The starting design was a nanobody that sat against a largely helical face of a VapC family toxin, from a type II toxin-antitoxin system of an unclassified Lacihabitans.

Target sequence: MTYLIDTHALIWFFNDPLRLSEVAYNLIENRNTPCSISKTSLFEIAIKSNIGKLNFNLSIEKIENTLIILGINVLQLESKYLDYLIKLPQFSDHKDPFDRLIISTAAVDNLKIITKDEKFNLYQNIVETVW

Starting nanobody: QVQLQESGGGLVQAGGSLRLSCAASGYTYVPNIMGWYRQAPGKEREFVAAIRVYGSTDYADSVKGRFTISRDNAKNTVYLQMNSLKPEDTAVYYCAAFSVALGGQIYWGQGTQVTVSS

Predicted structure:
């Protein structure tokens, strides 16, 4: 089973690991677990840092280098994910473009999403989640 | 700056016990893994024990059943309870912490001497 870490889980893994569930933490920390992040999450981190919503002590480049050390893959933003996003069902109570692109990425690559966000359950017929 | 400070080393007779402590300071963070290594004279530094933020542990075969690692996340402190000590446990014991928040680096303490006499 291959996993996709959502943005908040990634932030917490770096900055505040006790906010992760024990299950989520152990999946991410174990080098034998095939885990990825989307470049979309790094984009979201950059935006939140720029607007003062997030204090990350590491540069984006340093975050990526650390992920390589941890054996966590960084998925590039590819056209197939965007093509899926065009067709992703819309819900009035979930419009976050970063989350929707993460969901589209997981759907295309058949990844299970590590997320605490209950709004991902709107997509339960498309993606599986774990926490 | 991150600092690791060991305490609790000393001289003990074979069969005795010691409790080592190591406190992490310098940043408000919880290290992902904390642990202990040791180095005897003329030998390479060797793994002793590690504990993860949720409490799962690993031990070197040579210390299983005699040593117990624990941690207090509120104090960013790791402990090593060493029981049934043997002369071959004589070494400098180093605290180590692994932090993803600091770029995935291992930080080392200065070490504390443990000497087990016959």
């Amino acid at each position: 089973m291959t996993y996709l870490i959502d943005t908040h889980a990634l932030i917490w893994f770096f900055n505040d690991p006790l906010r992760l569930s024990e299950v989520a933490y152990n999946l991410i920390e174990n080098r034998n677990t095939p885990c990825s992040i989307s470049k979309t999450s790094l984009f979201e981190i950059a935006i939140k840092s720029n607007i003062g919503k997030l204090n990350f002590n590491l540069s984006i480049e340093k975050i990526e280098n650390t992920l390589i050390i941890l054996g966590i893959n960084v998925l590039q933003l590819e056209s197939k994910y965007l093509d899926y996003l065009i067709k992703l069902p819309q819900f009035s109570d979930h419009k976050d473009p970063f989350d929707r692109l993460i969901i589209s990425t997981a759907a295309v690559d058949n990844l299970k999403i590590i997320t605490k966000d209950e709004k991902f359950n709107l997509y339960q017929n498309i993606v599986e989640t774990v926490w | 700056q991150v600092q690791l400070q060991e305490s609790g080393g000393g001289l003990v007779q074979a069969g005795g016990s010691l409790r080592l402590s190591c406190a992490a300071s310098g940043y408000t963070y919880v290290p992902n893994i904390m642990g202990w290594y040791r180095q005897a004279p003329g030998k390479e530094r060797e793994f002793v024990a590690a504990i993860r933020v949720y409490g799962s542990t690993d031990y070197a075969d040579s210390v299983k059943g005699r040593f117990t690692i624990s941690r207090d996340n509120a104090k960013n402190t790791v402990y090593l309870q060493m029981n049934s000590l043997k002369p071959e446990d004589t070494a400098v014991y180093y605290c180590a912490a692994f932090s993803v928040a600091l770029g995935g680096q291992i930080y080392w303490g200065q070490g504390t001497q443990v000497t087990v006499s016959s």

Structures and effects on binding alike were computational calls from a modelled interface, and none was measured. Numbering runs sequentially along each chain and follows no antibody scheme.

In CDR1, the binder's Asn32 hydrogen-bonded to target Tyr25. In CDR2, Arg52 formed a salt bridge with target Glu29, while Val53 and Tyr54 covered the stretch from Leu18 to Tyr25. Framework Asn73 also touched target Leu18. In CDR3, Phe98 and Val100 rested on a hydrophobic patch made of the target's Phe13, Phe14 and Leu70, and the Gly103 backbone hydrogen-bonded to target Thr66. Each candidate was built on the best design so far, the incumbent, and compared with it.

The first candidate combined Y54V and G103R. Tyr54 had hydrogen-bonded to the backbone of target Leu18 and Leu20 and lain against Ser21, Glu22 and Tyr25, while Gly103 had bonded to Thr66. The computational call was much worse binding. No reliable pose emerged, so the effects of removing a broad ring and of putting a long, charged side chain in place of glycine could not be separated.

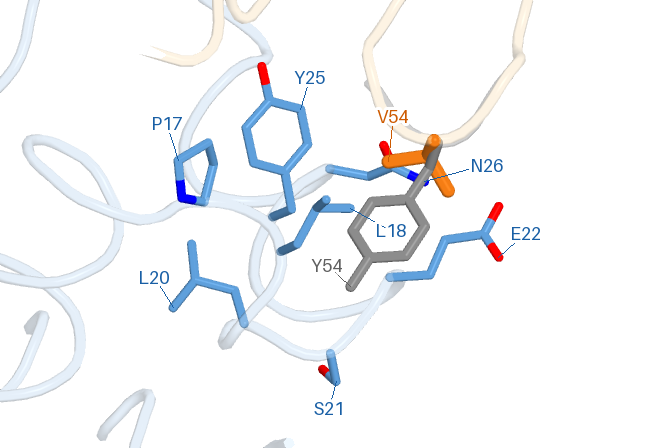
Y54V laid onto the earlier design's pose near target Leu18, Leu20, Glu22 and Tyr25, with the old side chain gray, the new one orange and target residues blue. The close-ups each come from a single predicted structure, whose polar contacts are dashed; some don't hold up in repeat predictions, and the text doesn't count them.

R52N and Y54F altered the salt bridge to target Glu29 and the ring that bonded to the target backbone. Their predicted effect on binding was favorable, and this candidate became the incumbent. Asn52 hydrogen-bonded to target Asn26 and Glu29 and packed against Tyr25 and Glu29. Phe54 gave up the backbone bonds but lay across Leu18, Ser21, Glu22 and Tyr25, and binder Ile33 now reached Glu29. A compact amide beside a nonpolar ring may have fitted this helix more closely, though neither swap could be credited alone.

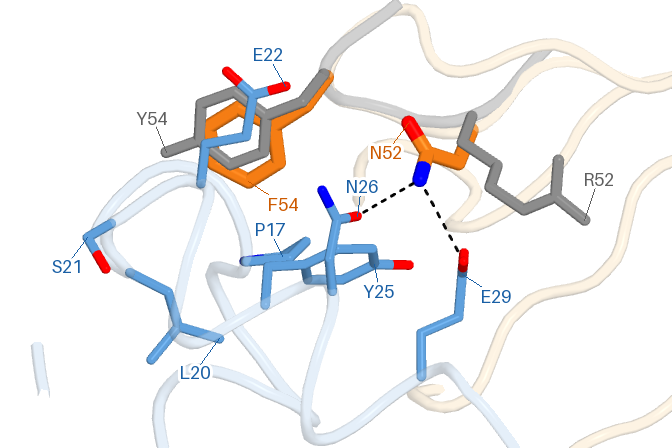
Y54F and R52N with target Ser21, Glu22, Tyr25, Asn26 and Glu29.

N32W and F54L replaced the asparagine bonded to target Tyr25 and the ring spanning Leu18 to Tyr25. After these swaps, the binder was predicted to hold the target far more loosely than the incumbent did. Its placement became uncertain. Tryptophan may have crowded Tyr25, and leucine offered less flat surface than phenylalanine.

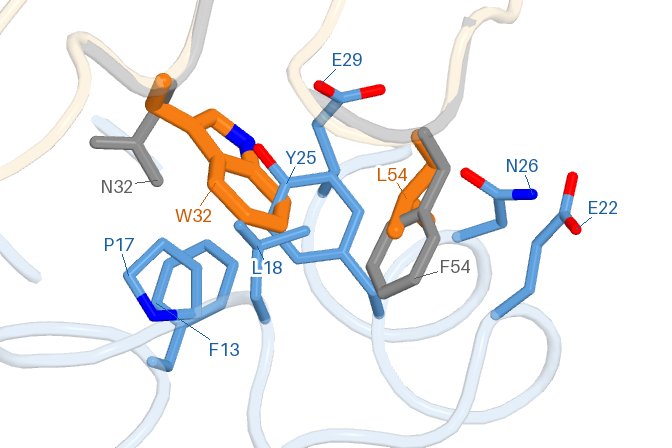
F54L and N32W laid onto the earlier design's pose near target Leu18, Glu22, Tyr25 and Glu29.

V53L and G103P changed a valine that touched target Pro17, Leu18 and Tyr25 and the glycine bonded to Thr66. What they did to modelled binding was reduce it sharply. Leu53 kept the same partners, but Pro103 only packed on Thr66, and binder Phe98 lost target Leu70. Proline lacks a backbone NH and restricts loop shape, so it may have displaced CDR3, although a cost from Leu53 was not excluded.

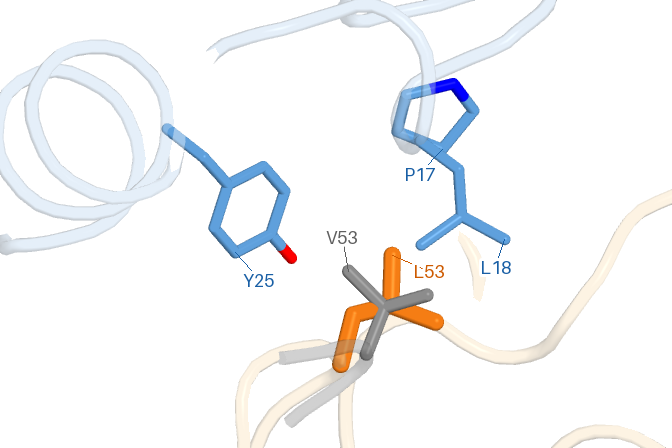
V53L with target Pro17, Leu18 and Tyr25.

F54L was then tried alone, removing the ring from target Leu18, Ser21, Glu22 and Tyr25. The swap was expected to leave the nanobody a weaker binder. Leu54 reached only Glu22 and Tyr25, binder Ile33 left Glu29, and Asn52 lost its contact with Tyr25 and its bond to Asn26. The ring therefore appeared to help seat its neighbors. The loss was smaller than in the pairing with N32W, implying that the tryptophan had done harm of its own.

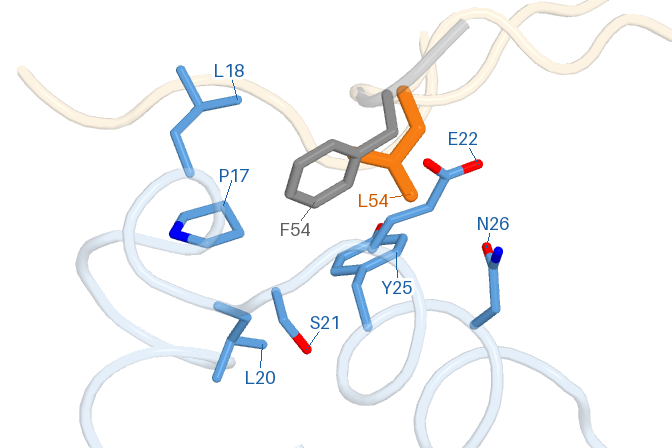
F54L with target Leu18, Ser21, Glu22, Tyr25 and Asn26.

F98Y added a hydroxyl to the CDR3 ring that rested on target Leu70. The takeaway from the prediction was that binding deteriorated. Tyr98 only grazed Leu70, and binder Ile33 and Asn52 no longer packed against target Glu29. A polar group was probably ill suited to this hydrophobic contact and may have shifted the binder slightly.

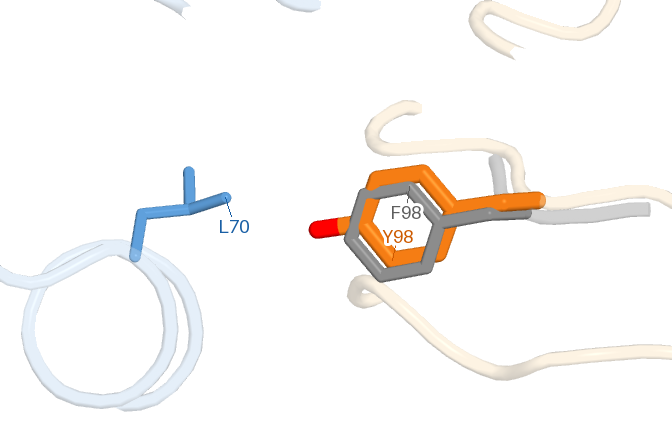
F98Y with target Leu70.

V100I lengthened the side chain lying on target Phe13, Phe14 and Leu70. The computed call was worse binding. Ile100 kept these partners, while binder Ile33 lost target Glu29. The local contacts did not explain the decline, though valine may already have filled the available space.

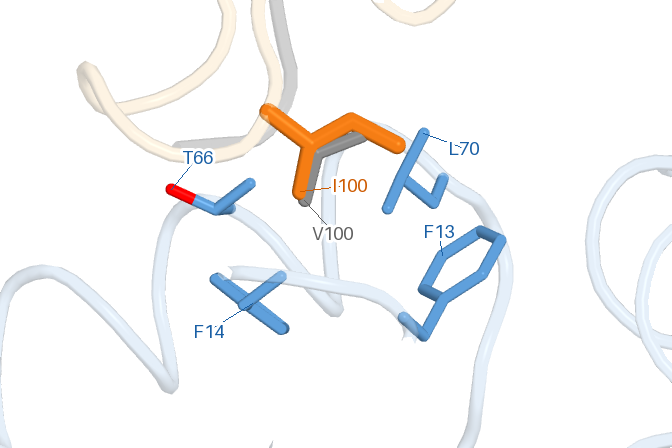
V100I with target Phe13, Phe14, Thr66 and Leu70.

N32I and G104I replaced the asparagine bonded to target Tyr25 and a glycine that just brushed Thr66 and Ile69. Their predicted effect was strongly unfavorable, and no dependable pose was found. Isoleucine could supply neither the amide's hydrogen bond nor glycine's backbone freedom, and either loss might have been responsible.

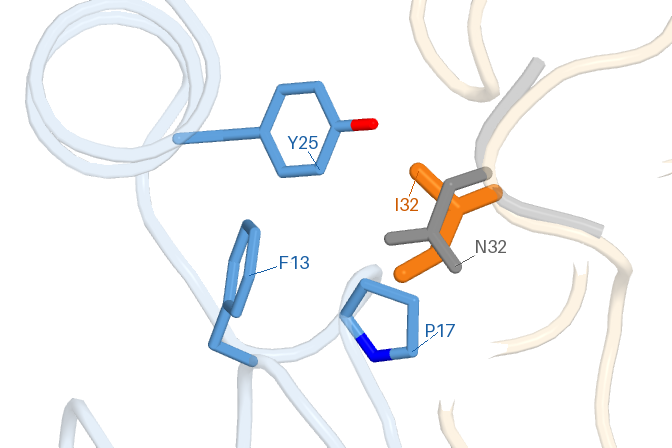
N32I with target Phe13, Pro17 and Tyr25.

Y29V shortened a CDR1 residue that had packed on target Asn15 and Asn57 and hydrogen-bonded to the latter. After this swap, the binder was predicted to grip the target more tightly, and the candidate became the incumbent, carrying Y29V, R52N and Y54F. Val29 gave up Asn57 but touched Asn15 and Pro17, and binder Val30 also settled on Pro17. The smaller side chain probably let CDR1 approach the nonpolar proline ring, which seemed to outweigh the lost bond.

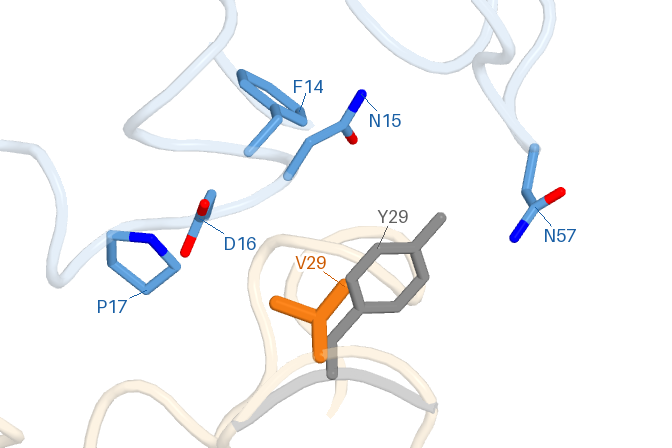
Y29V with target Asn15, Pro17 and Asn57.

G104Y put a ring where glycine had scarcely met target Thr66 and Ile69. Relative to the incumbent, it greatly reduced modelled binding. Tyr104 did pack on Ile69 and Leu70, but the backbone bond from binder Gly103 to Thr66 disappeared. The new packing apparently came at the expense of the loop's shape, a reading consistent with the earlier candidate containing G104I.

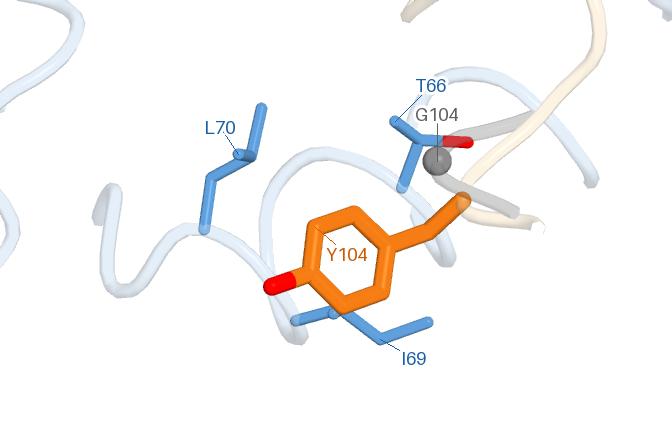
G104Y with target Thr66, Ile69 and Leu70.

N32L and V53Y changed the asparagine bonded to target Tyr25 and the valine lying on Leu18 and Tyr25. These swaps were expected to leave a much weaker binder. The complex could not be placed with confidence. Losing the amide, adding bulk beside Tyr25, or both could have accounted for this.

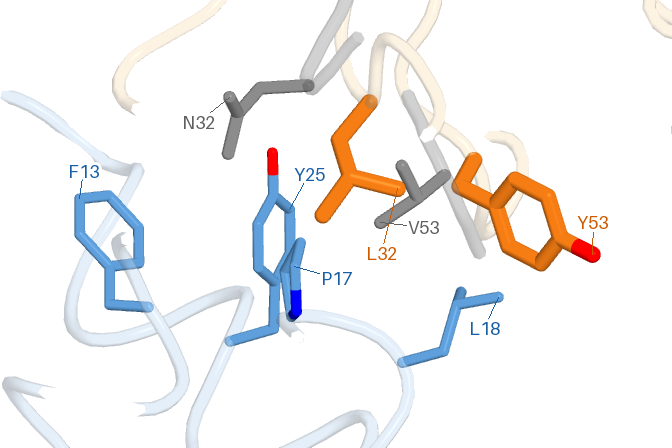
N32L and V53Y laid onto the earlier design's pose near target Pro17, Leu18 and Tyr25.

I33N and F54H put polar side chains in place of the isoleucine on target Glu29 and the ring spanning Leu18 to Tyr25. The takeaway was a steep fall in predicted binding. Asn33 hydrogen-bonded to Glu29. His54 bonded to the Leu20 backbone and kept Glu22 and Tyr25, but lost Leu18 and Ser21. The new bonds, which would have had to compete with water, apparently did not repay the lost packing, though the share of each swap was unknown.

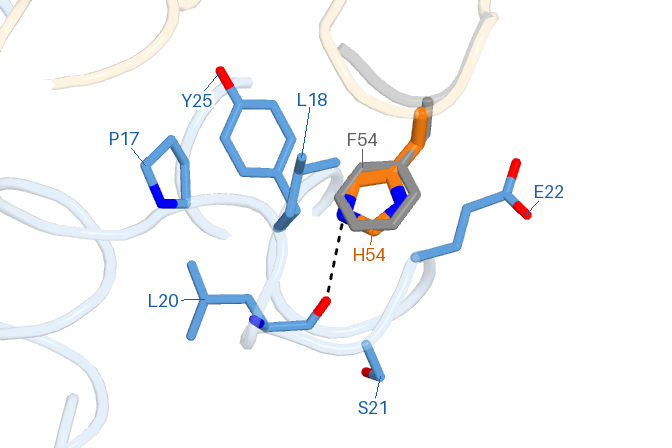
F54H with target Leu18, Leu20, Ser21, Glu22 and Tyr25.

F98N replaced the ring on target Leu70 with a small amide. The computational call was worse binding. Asn98 made no lasting contact with the target. Together with F98Y, this suggested that Leu70 was best met by a large, wholly nonpolar side chain.

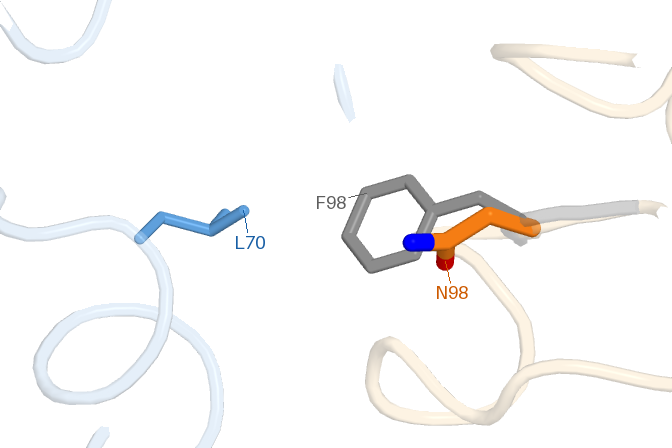
F98N with target Leu70.

L102M and G103K changed a leucine that skimmed target Leu58 and the glycine bonded to Thr66. Their computed effect was highly unfavorable. Met102 found no stable partner. Lys103 lost the Thr66 bond and lay against target Lys62, bringing like charges together, although the backbone of binder Asn32 gained a bond to Tyr25. Repulsion and the loss of glycine were plausible causes, but G103K was not tested alone.

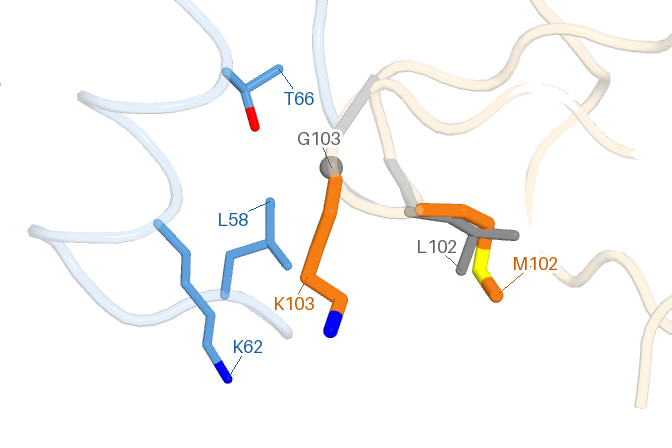
G103K and L102M with target Leu58, Lys62 and Thr66.

L102N made the residue skimming target Leu58 polar. After this swap, the binder was predicted to hold on about as tightly as the incumbent, which was retained. Asn102 likewise hardly touched Leu58, so the position probably contributed little. This tolerance also pointed toward Lys103 as the likelier liability in the preceding candidate.

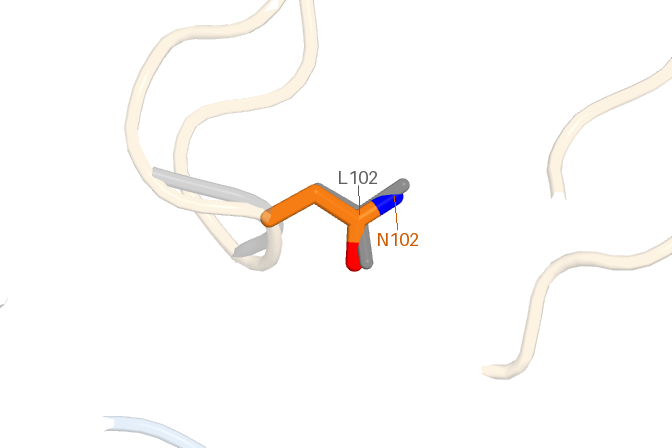
L102N, with no target residue close enough to be drawn.

The best design overall carried Y29V, R52N and Y54F. It had a confidently modelled interface and was predicted to bind far better than the starting nanobody.

Final nanobody: QVQLQESGGGLVQAGGSLRLSCAASGYTVVPNIMGWYRQAPGKEREFVAAINVFGSTDYADSVKGRFTISRDNAKNTVYLQMNSLKPEDTAVYYCAAFSVALGGQIYWGQGTQVTVSS

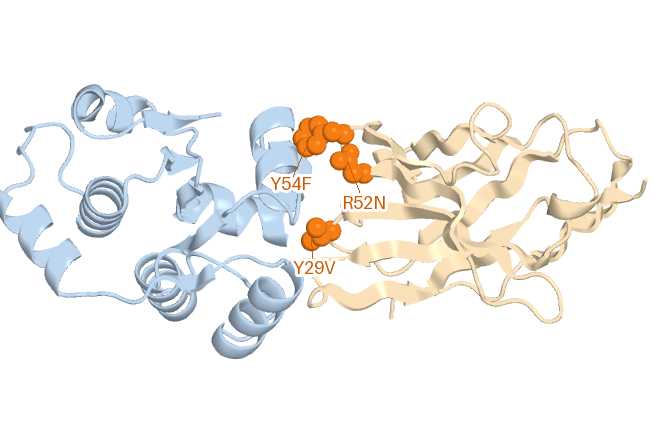
The final complex, with the target pale blue, the binder pale orange and the side chains that differ from the start as orange spheres.

Against this target, the predictions favored close packing around Pro17, Leu18 and Tyr25, supported by compact polar groups. On the binder, that meant a small hydrophobic residue at position 29, beside Val30, to meet target Pro17, and a nonpolar aromatic ring at 54 together with an amide at 52 facing target Asn26 and Glu29. Asn32, Ile33 and Val53 were best retained, although their replacements were only tested alongside other swaps. The target's Phe13, Phe14 and Leu70 patch favored valine at binder position 100 and phenylalanine at 98, while glycines at 103 and 104 appeared to preserve the backbone bond to target Thr66. Position 102 tolerated a polar residue. The predictions argued against polarity at 98, extra bulk at 100 or 104 and trading the ring at 54 for leucine, and, more tentatively, against positive charge near target Lys62.